# A minibinder against a clostridial ABC transporter substrate-binding protein

The target, an ABC transporter substrate-binding protein from Clostridia: MDIVLWRMRIKDGKEERAQEWIAFLQEHQEEGNKTLKNEKEHLEIYFFNQENGAAYAYMFVLADDLDYAAKIAENSGNPLDAKHMEYMSVCVDLEDCTQLSPVLALGDFSVFHSKK

The starting 91-residue minibinder: MKKKKFRSLIVRFVIFMARQNLKKFAKNDEEEEEIEKEIDEVDKLLDKYGNDKEVEEFIKKLYDDLEDADNSEEVVDALKEFIKKMKELFK

Predicted starting complex, target first:
């Protein structure tokens, strides 16, 4: 079971495009959920925040194996995945992202059926 | 400690973009196989070294080159240049 929180700086002037990005994901949520299932990702949750005069998107991910998930995503032929990545490249400063690891996770993770 | 670092977002974008360029520019099975082979080598190097600070500039250059590529030859050249730089750095 892998957990990560990405803190992604939104490019100055791209805040409206970031709203469009999330609206796009919401509009196509059913197809997006199938992509997550193929990647064995259980949750992908987005948050926006303003911090020190800059906009940030936070992406929380819970998956069985994030290395596996990355490989599936990178090999995707799905047009929705391509559009999602296009939005991210337009909106996110890829050189100003932070990978945060959990220091504590409480909950019943057995609901995601991953067993050791 | 023992915290596993996952593949960075820019690394994921580089591989995804390389595969999109493969689909876009490969004209036949030979070009497809050549590009795929180079992508697989880049992927292995990024698995091993992709989170090293020393390679950040190489990753950025590869990203820019793939974004600007207009044909299969430019894609292969970008991938091979990255592989060469990485092998020189980690010899």
């Amino acid at each position: 079971m892998d957990i990560v929180l990405w803190r992604m700086r939104i490019k100055d002037g791209k805040e409206e495009r970031a709203q469009e990005w999330i609206a796009f994901l919401q509009e196509h949520q059913e197809e997006g959920n199938k992509t997550l299932k193929n990647e064995k990702e259980h949750l992908e949750i987005y948050f926006f925040n303003q911090e020190n005069g800059a906009a940030y998107a936070y992406m929380f991910v819970l998956a069985d194996d994030l290395d596996y998930a990355a490989k599936i995503a990178e090999n995707s032929g799905n047009p929705l995945d391509a559009k999602h990545m296009e939005y991210m490249s337009v909106c996110v400063d890829l050189e100003d992202c932070t990978q945060l690891s959990p220091v504590l996770a409480l909950g019943d993770f057995s609901v995601f059926h991953s067993k050791k | 400690m023992k915290k596993k670092k996952f593949r960075s977002l820019i690394v994921r974008f580089v591989i995804f973009m390389a595969r999109q360029n493969l689909k876009k520019f490969a004209k036949n099975d030979e070009e497809e196989e050549e590009i795929e082979k180079e992508i697989d080598e880049v992927d292995k190097l990024l698995d091993k070294y992709g989170n090293d600070k020393e390679v950040e500039e190489f990753i950025k250059k590869l990203y820019d080159d793939l974004e600007d590529a207009d044909n299969s030859e430019e894609v292969v050249d970008a991938l091979k240049e990255f592989i060469k730089k990485m092998k020189e750095l980690f010899k």

The site combines a hydrophobic surface, including target Val4, Trp6, Met8, Met85 and Leu94, with a polar stretch bearing Asp67, Lys71, Glu74 and Asn75. The binder lays its N-terminal loop and first helix across it, flanked by its second and third helices. All structures and outcomes here are computed, and none is measured. Each variant is compared with its parent, the best design so far.

## The first helix and N-terminal loop

The first variant changes binder phenylalanine 13 to tryptophan and arginine 19 to asparagine. Phe13 rests against target Met85, Met88, Ser89 and Leu94, while Arg19 hydrogen-bonds to target Asn75. Predicted affinity holds steady, and the parent stays. Trp13 loses target Met88, while Asn19 bonds to target Asn75 and the Glu74 backbone, so gains and losses may cancel.

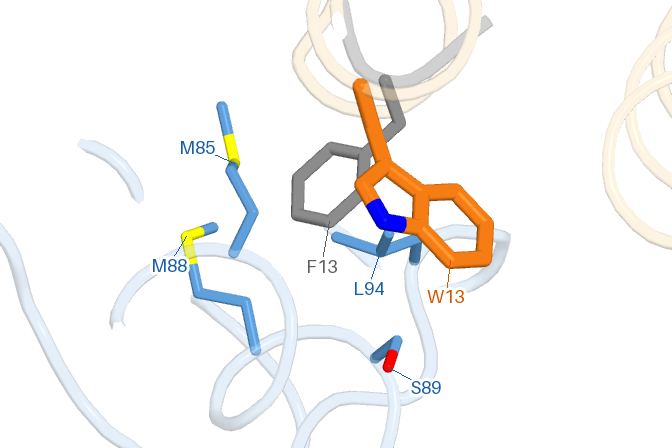
Phenylalanine 13 to tryptophan, old side chain gray and new orange, with target Met85, Met88, Ser89 and Leu94 in blue. Dashes in these pictures mark polar contacts in a single prediction; the text counts only contacts that most of the models share.

Next come phenylalanine 6 to threonine, leucine 9 to asparagine and aspartate 47 to glutamine. On the target, Phe6 contacts Asp2, Val4, Leu66 and Gln99, Leu9 contacts Trp6, Met8 and Cys97, and Asp47 pairs with Lys71. The modelled variant is seemingly a far weaker binder. It cannot be placed reliably, plausibly because two hydrophobic anchors turn polar.

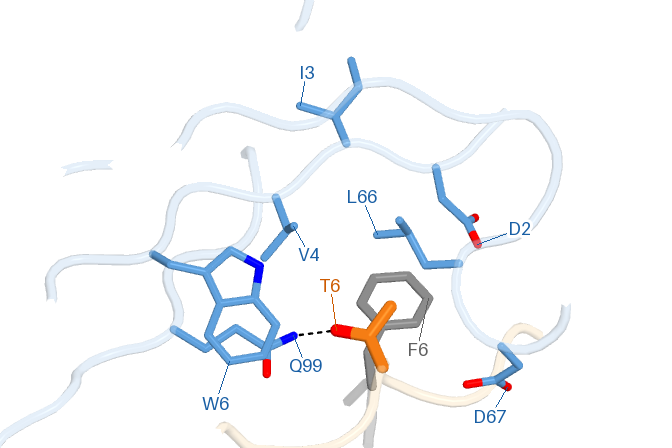
Phenylalanine 6 to threonine, with target Val4, Leu66 and Gln99.

Phenylalanine 6 to asparagine alters the same loop contact, alongside arginine 12 to glutamate; Arg12 lies against target Ala70 and Glu74. The binder is predicted to bind far less tightly. Its position is uncertain, but both the missing ring and repulsion from target Glu74 could contribute.

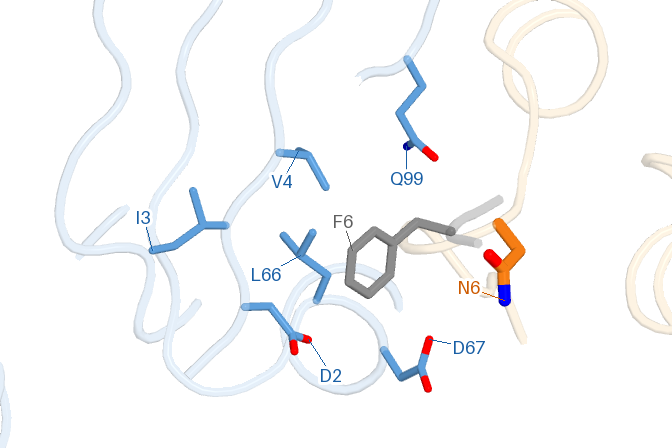
Phenylalanine 6 to asparagine, with target Asp2, Val4 and Leu66.

Another variant combines lysine 4 to histidine, lysine 5 to leucine, isoleucine 10 to phenylalanine and arginine 19 to glutamine. On the target, the old residues respectively pair with Asp67, graze Gln99, touch Leu94 and bond to Asn75. Predicted affinity is compromised. With no dependable model of the complex, the cause stays open.

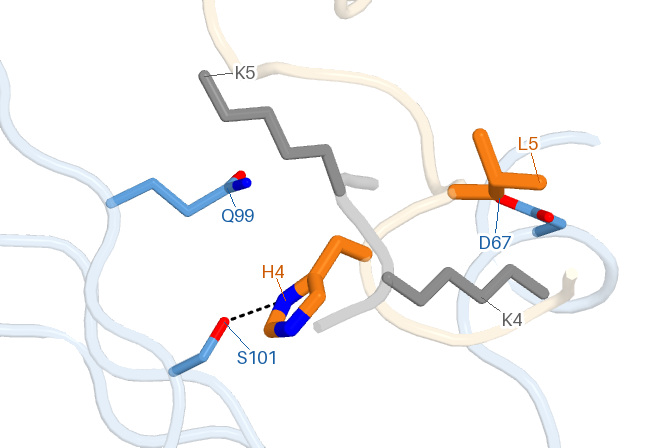
Lysine 4 to histidine and lysine 5 to leucine, with target Asp67, Gln99 and Ser101.

## The charged flanks and neighbouring packing

Isoleucine 15 to glutamine and arginine 19 to serine come with aspartate 47 to glutamate and lysine 60 to asparagine. The original side chains meet target Glu74, Asn75, Lys71 and Glu95, respectively. Computed binding weakens. No clear arrangement emerges, though losing the Lys60 salt bridge may be part of the cost.

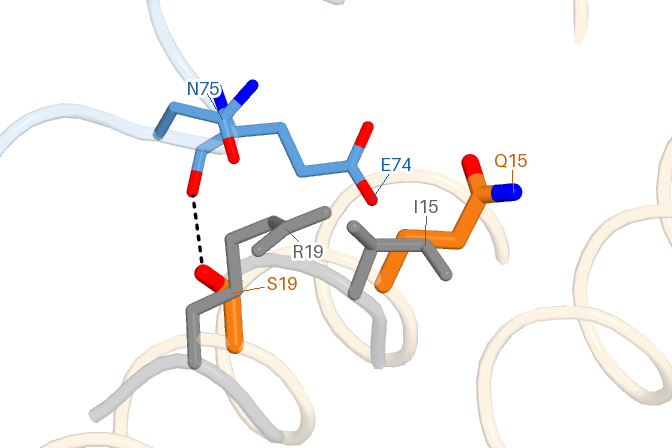
Arginine 19 to serine and isoleucine 15 to glutamine, with target Glu74 and Asn75.

Arginine 7 to histidine, aspartate 47 to tyrosine and lysine 60 to serine replace the salt-bridge partners of target Glu74, Lys71 and Glu95. For this variant, predicted affinity declines. The new contacts are unresolved, but the charge pairs may matter collectively.

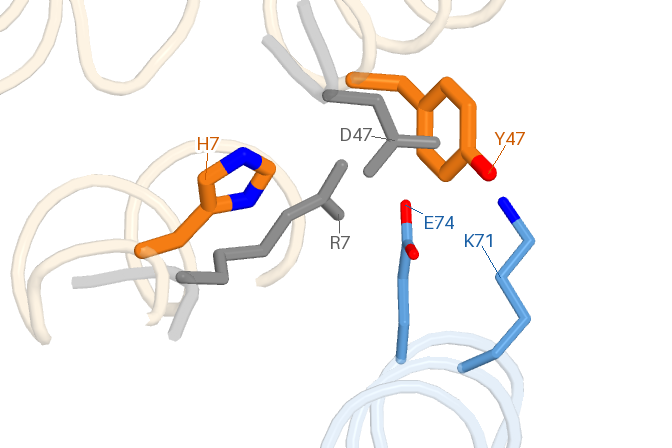
Arginine 7 to histidine and aspartate 47 to tyrosine, with target Lys71 and Glu74.

The next mutations are lysine 3 to methionine, phenylalanine 16 to asparagine and aspartate 43 to tyrosine. Lys3 brushes target Ser101, Phe16 covers target Glu74, Ala82 and Met85, and Asp43 pairs with target Lys71. In the model, this looks like a much weaker binder. Lost aromatic packing is a likely cause, although the placement is unreliable and no mutation is isolated.

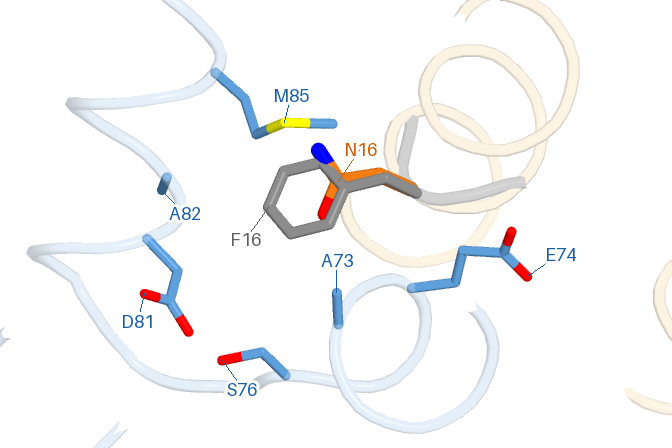
Phenylalanine 16 to asparagine, overlaid on the earlier pose, with target Glu74, Ala82 and Met85.

Lysine 4 to leucine, phenylalanine 6 to leucine and arginine 7 to proline change the loop facing target Asp67, Val4 and Glu74, while lysine 60 to phenylalanine changes the partner of target Glu95. The binder is expected to hold less tightly. Its geometry is uncertain; lost salt bridges and an altered loop shape are both plausible reasons.

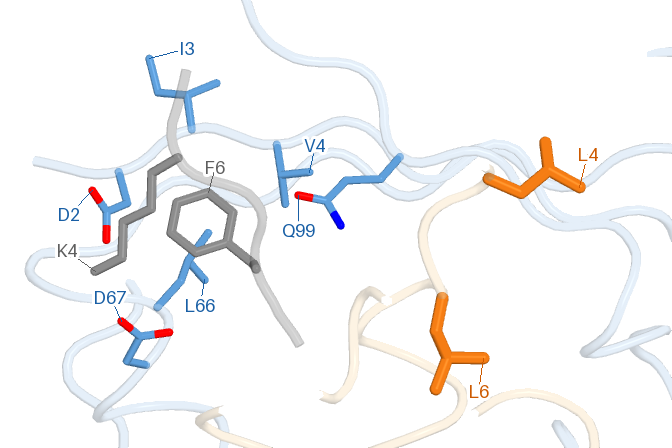
Phenylalanine 6 to leucine and lysine 4 to leucine, overlaid on the earlier pose, with target Val4, Leu66 and Asp67.

Now take lysine 3 to tyrosine, isoleucine 10 to valine, arginine 12 to leucine and aspartate 47 to histidine, at positions facing target Ser101, Leu94, Glu74 and Lys71, respectively. Computed affinity is reduced. Tyr3 engages target Ser101 and Pro102, Val10 keeps target Leu94, and Leu12 meets target Ala73, Glu74 and Met85. His47 finds no lasting partner, and the new packing apparently fails to offset what is lost.

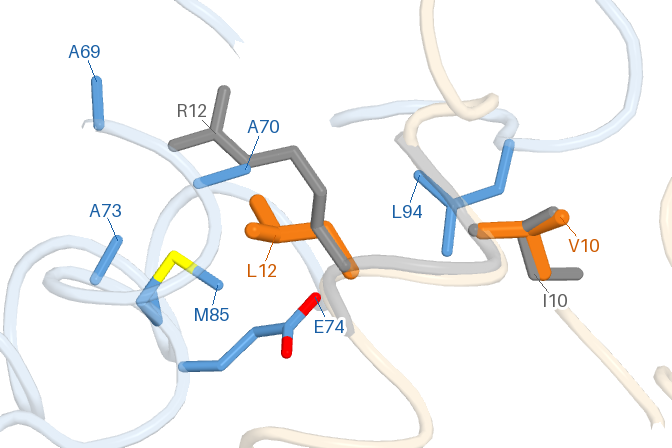
Arginine 12 to leucine and isoleucine 10 to valine, with target Ala73, Glu74, Met85 and Leu94.

## Along the first helix

Lysine 23 to arginine is paired with glutamate 38 to leucine. Lys23 hydrogen-bonds to the target's Ser76 backbone, whereas Glu38 has no persistent contact. Predicted binding improves, and this becomes the parent. Arg23 reaches the backbone of both target Asn75 and Ser76, as suits a guanidinium group with several hydrogen-bond donors. Leu38 stays off the target, though it could help indirectly.

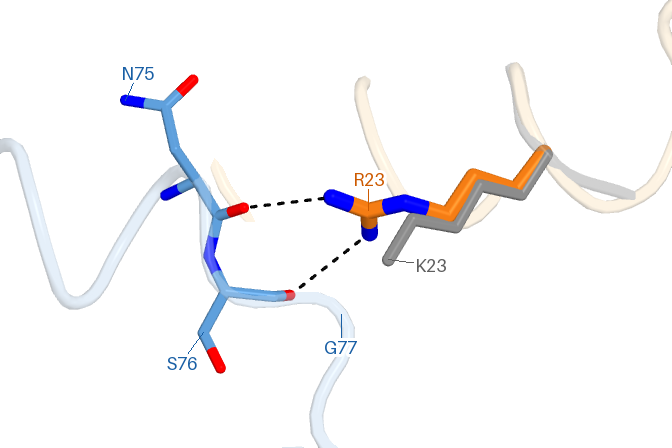
Lysine 23 to arginine, with target Asn75, Ser76 and Gly77.

Onto that parent go arginine 12 to valine, phenylalanine 13 to asparagine and glutamate 56 to isoleucine. Arg12 touches target Ala70 and Glu74, Phe13 occupies the patch around target Met85, and Glu56 has no regular partner. Predicted affinity rises, and all three carry forward. Val12 keeps only target Glu74 and Asn13 only target Leu94, but Ile56 now leans on target Glu95 and binder Tyr63 hydrogen-bonds to target Ser89. These third-helix gains may outweigh the reduced packing and the loss of binder Asp47's salt bridge.

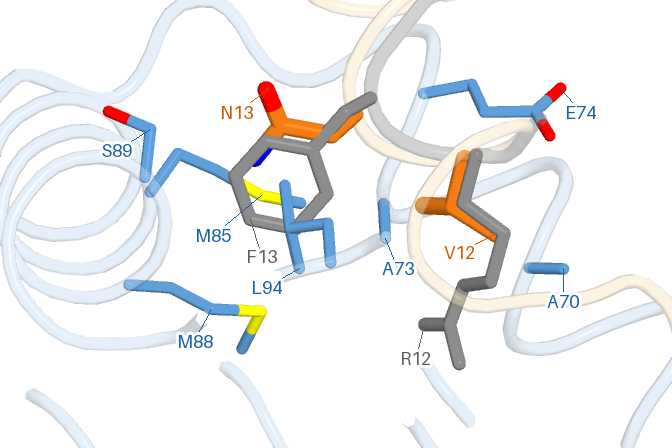
Phenylalanine 13 to asparagine and arginine 12 to valine, with target Glu74, Met85 and Leu94.

## The target's strands and methionine patch

The next variant carries phenylalanine 6 to tyrosine, leucine 9 to proline and glutamate 57 to lysine. Phe6 sits by target Val4 and Leu66, Leu9 by target Trp6 and Met8, and Glu57 makes no stable contact. As modelled, it is seemingly no different as a binder, so the parent stays. Tyr6 adds a hydrogen bond to target Asp2, and Pro9 meets target Trp6, Met59 and Met88. Binder Asn13 loses target Leu94, perhaps offsetting the gains.

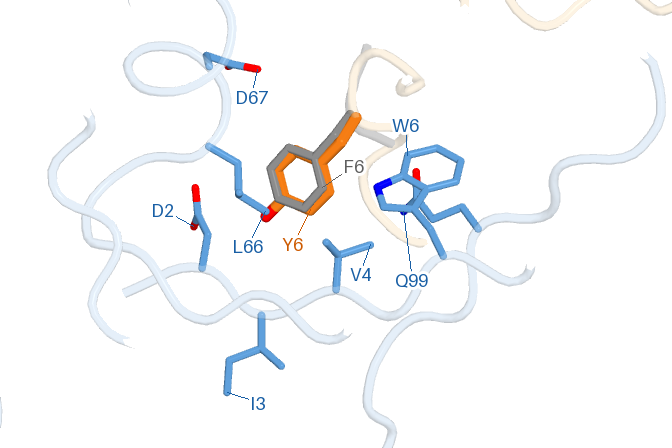
Phenylalanine 6 to tyrosine, with target Asp2, Val4, Leu66 and Gln99.

Leucine 9 to lysine and isoleucine 15 to histidine alter the contacts with target Trp6 and Met8 and with target Glu74, respectively. The binder appears, in prediction, to bind far less tightly. No trustworthy complex results, probably because a charge fits poorly on the hydrophobic strand surface, though His15 may contribute.

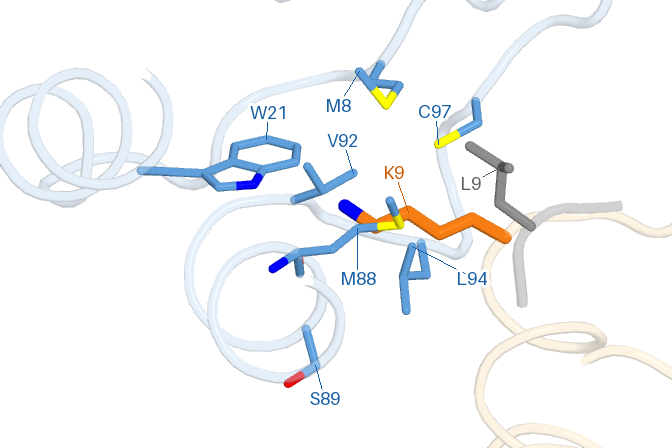
Leucine 9 to lysine, overlaid on the earlier pose, with target Met8, Met88 and Leu94.

Isoleucine 10 to leucine and asparagine 13 to glutamine come with glutamine 20 to lysine and glutamate 67 to leucine. Ile10 and Asn13 touch target Leu94, Gln20 skims target Ala82, and Glu67 has no settled partner. Predicted affinity is improved, giving a new parent. Leu10 and Gln13 both keep target Leu94, and the longer glutamine also lies against target Met85 and hydrogen-bonds to its backbone. That reach may explain the gain, since Lys20 and Leu67 make no lasting contact and binder Lys60 loses its salt bridge.

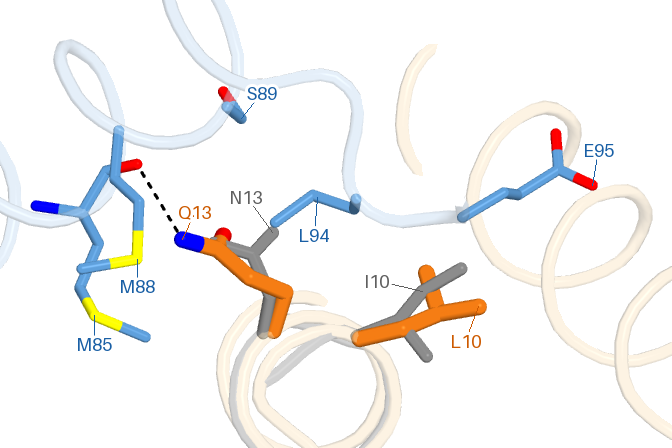
Asparagine 13 to glutamine and isoleucine 10 to leucine, with target Met85 and Leu94.

Then come lysine 3 to phenylalanine, leucine 9 to histidine and aspartate 43 to alanine. Lys3 now grazes target Val103, Leu9 covers target Trp6 and Met8, and Asp43 lies near the like-charged target Glu74. Computed binding weakens sharply. Phe3 meets target Ser101, His9 touches target Trp6, Met8 and Met88, Ala43 is disengaged, and binder Tyr63 loses its packing against target Ser89. Contacts alone hardly explain the drop; burying a polar imidazole might.

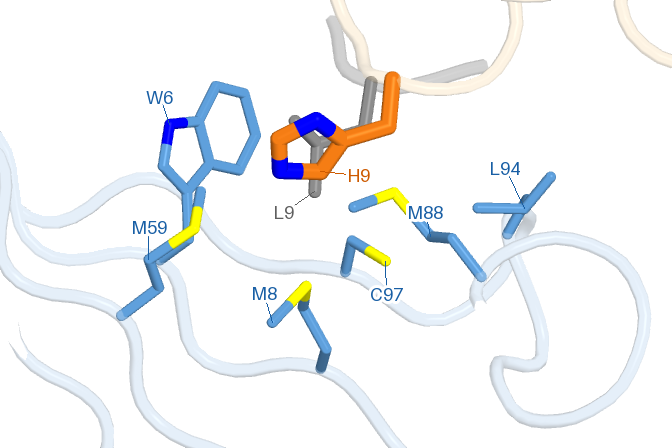
Leucine 9 to histidine, with target Trp6, Met8 and Met88.

Serine 8 to leucine accompanies phenylalanine 16 to isoleucine. Ser8 only just reaches target Trp6, while Phe16 spans target Glu74, Ala82 and Met85. Predicted affinity falls steeply. The complex is poorly defined, but a branched aliphatic side chain may be unable to replace the flat ring, or Leu8 may crowd the loop.

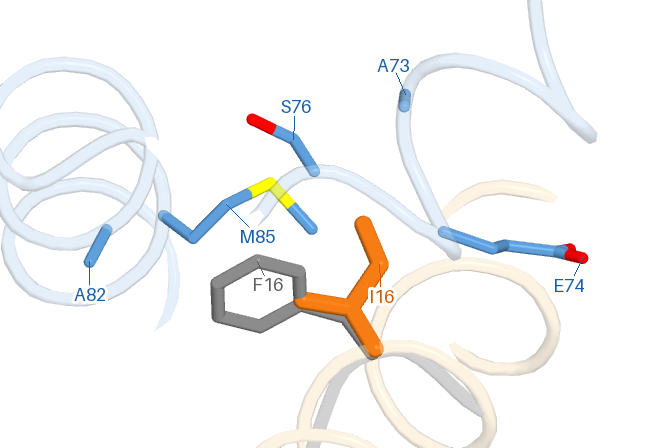
Phenylalanine 16 to isoleucine, overlaid on the earlier pose, with target Glu74, Ala82 and Met85.

Leucine 9 to proline and glutamate 57 to lysine return, now with Phe6 retained. Leu9 rests on target Trp6 and Met8, and Glu57 still lacks a partner. The modelled variant is seemingly a stronger binder, and both mutations are kept. Pro9 adds target Cys97, while Lys57 only brushes target Glu95. Binder Ser8 and Arg7 settle against target Trp6 and Glu74, and binder Lys4 gains a backbone hydrogen bond to target Gln99. Proline suits the start of a helix and may organize the preceding loop. The pair's earlier neutral result could reflect either Tyr6 or the different parent.

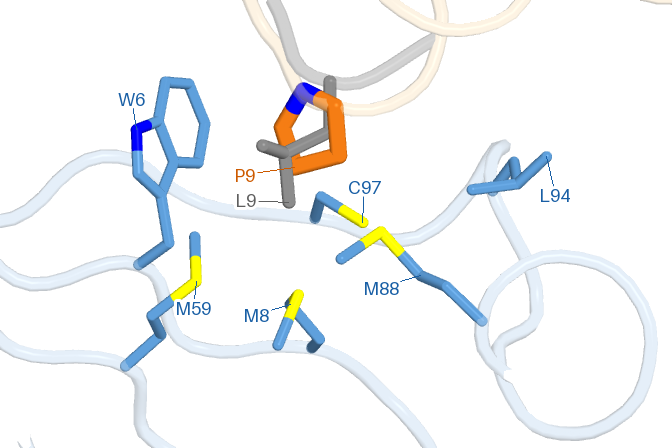
Leucine 9 to proline, with target Trp6, Met8 and Cys97.

## The whole interface

This last variant is the best overall, with predicted binding far better than at the start: MKKKKFRSPLVVQVIFMARKNLRKFAKNDEEEEEIEKLIDEVDKLLDKYGNDKEVIKFIKKLYDDLLDADNSEEVVDALKEFIKKMKELFK

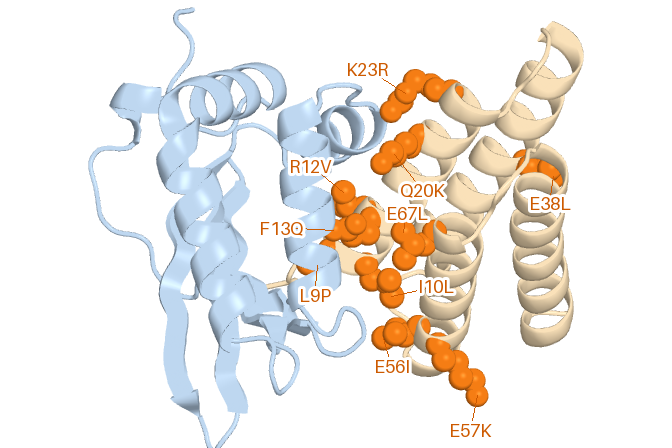
The final complex, target pale blue and binder pale orange, with side chains that differ from the start as orange spheres.

The predictions favor an aromatic ring at binder position 6, against target Val4 and Leu66, and another at 16, against target Ala82 and Met85. They favor a nonpolar residue at 9, with proline in the best design, over target Trp6 and Met8, and an aliphatic one at 10 beside target Leu94. Position 13 need not be aromatic. Glutamine there and arginine at 23 hydrogen-bond to the target's backbone, while the third helix offers Ile56 and Tyr63 to target Glu95 and Ser89.

Around this core, the favored design keeps binder Lys4, Arg7 and Asp43 paired with target Asp67, Glu74 and Lys71, and binder Arg19 bonded to target Asn75. Because the mutations come in groups, individual preferences remain inferences, but the predictions argue against losing either ring, putting a polar or charged side chain at 9, or removing several salt bridges at once.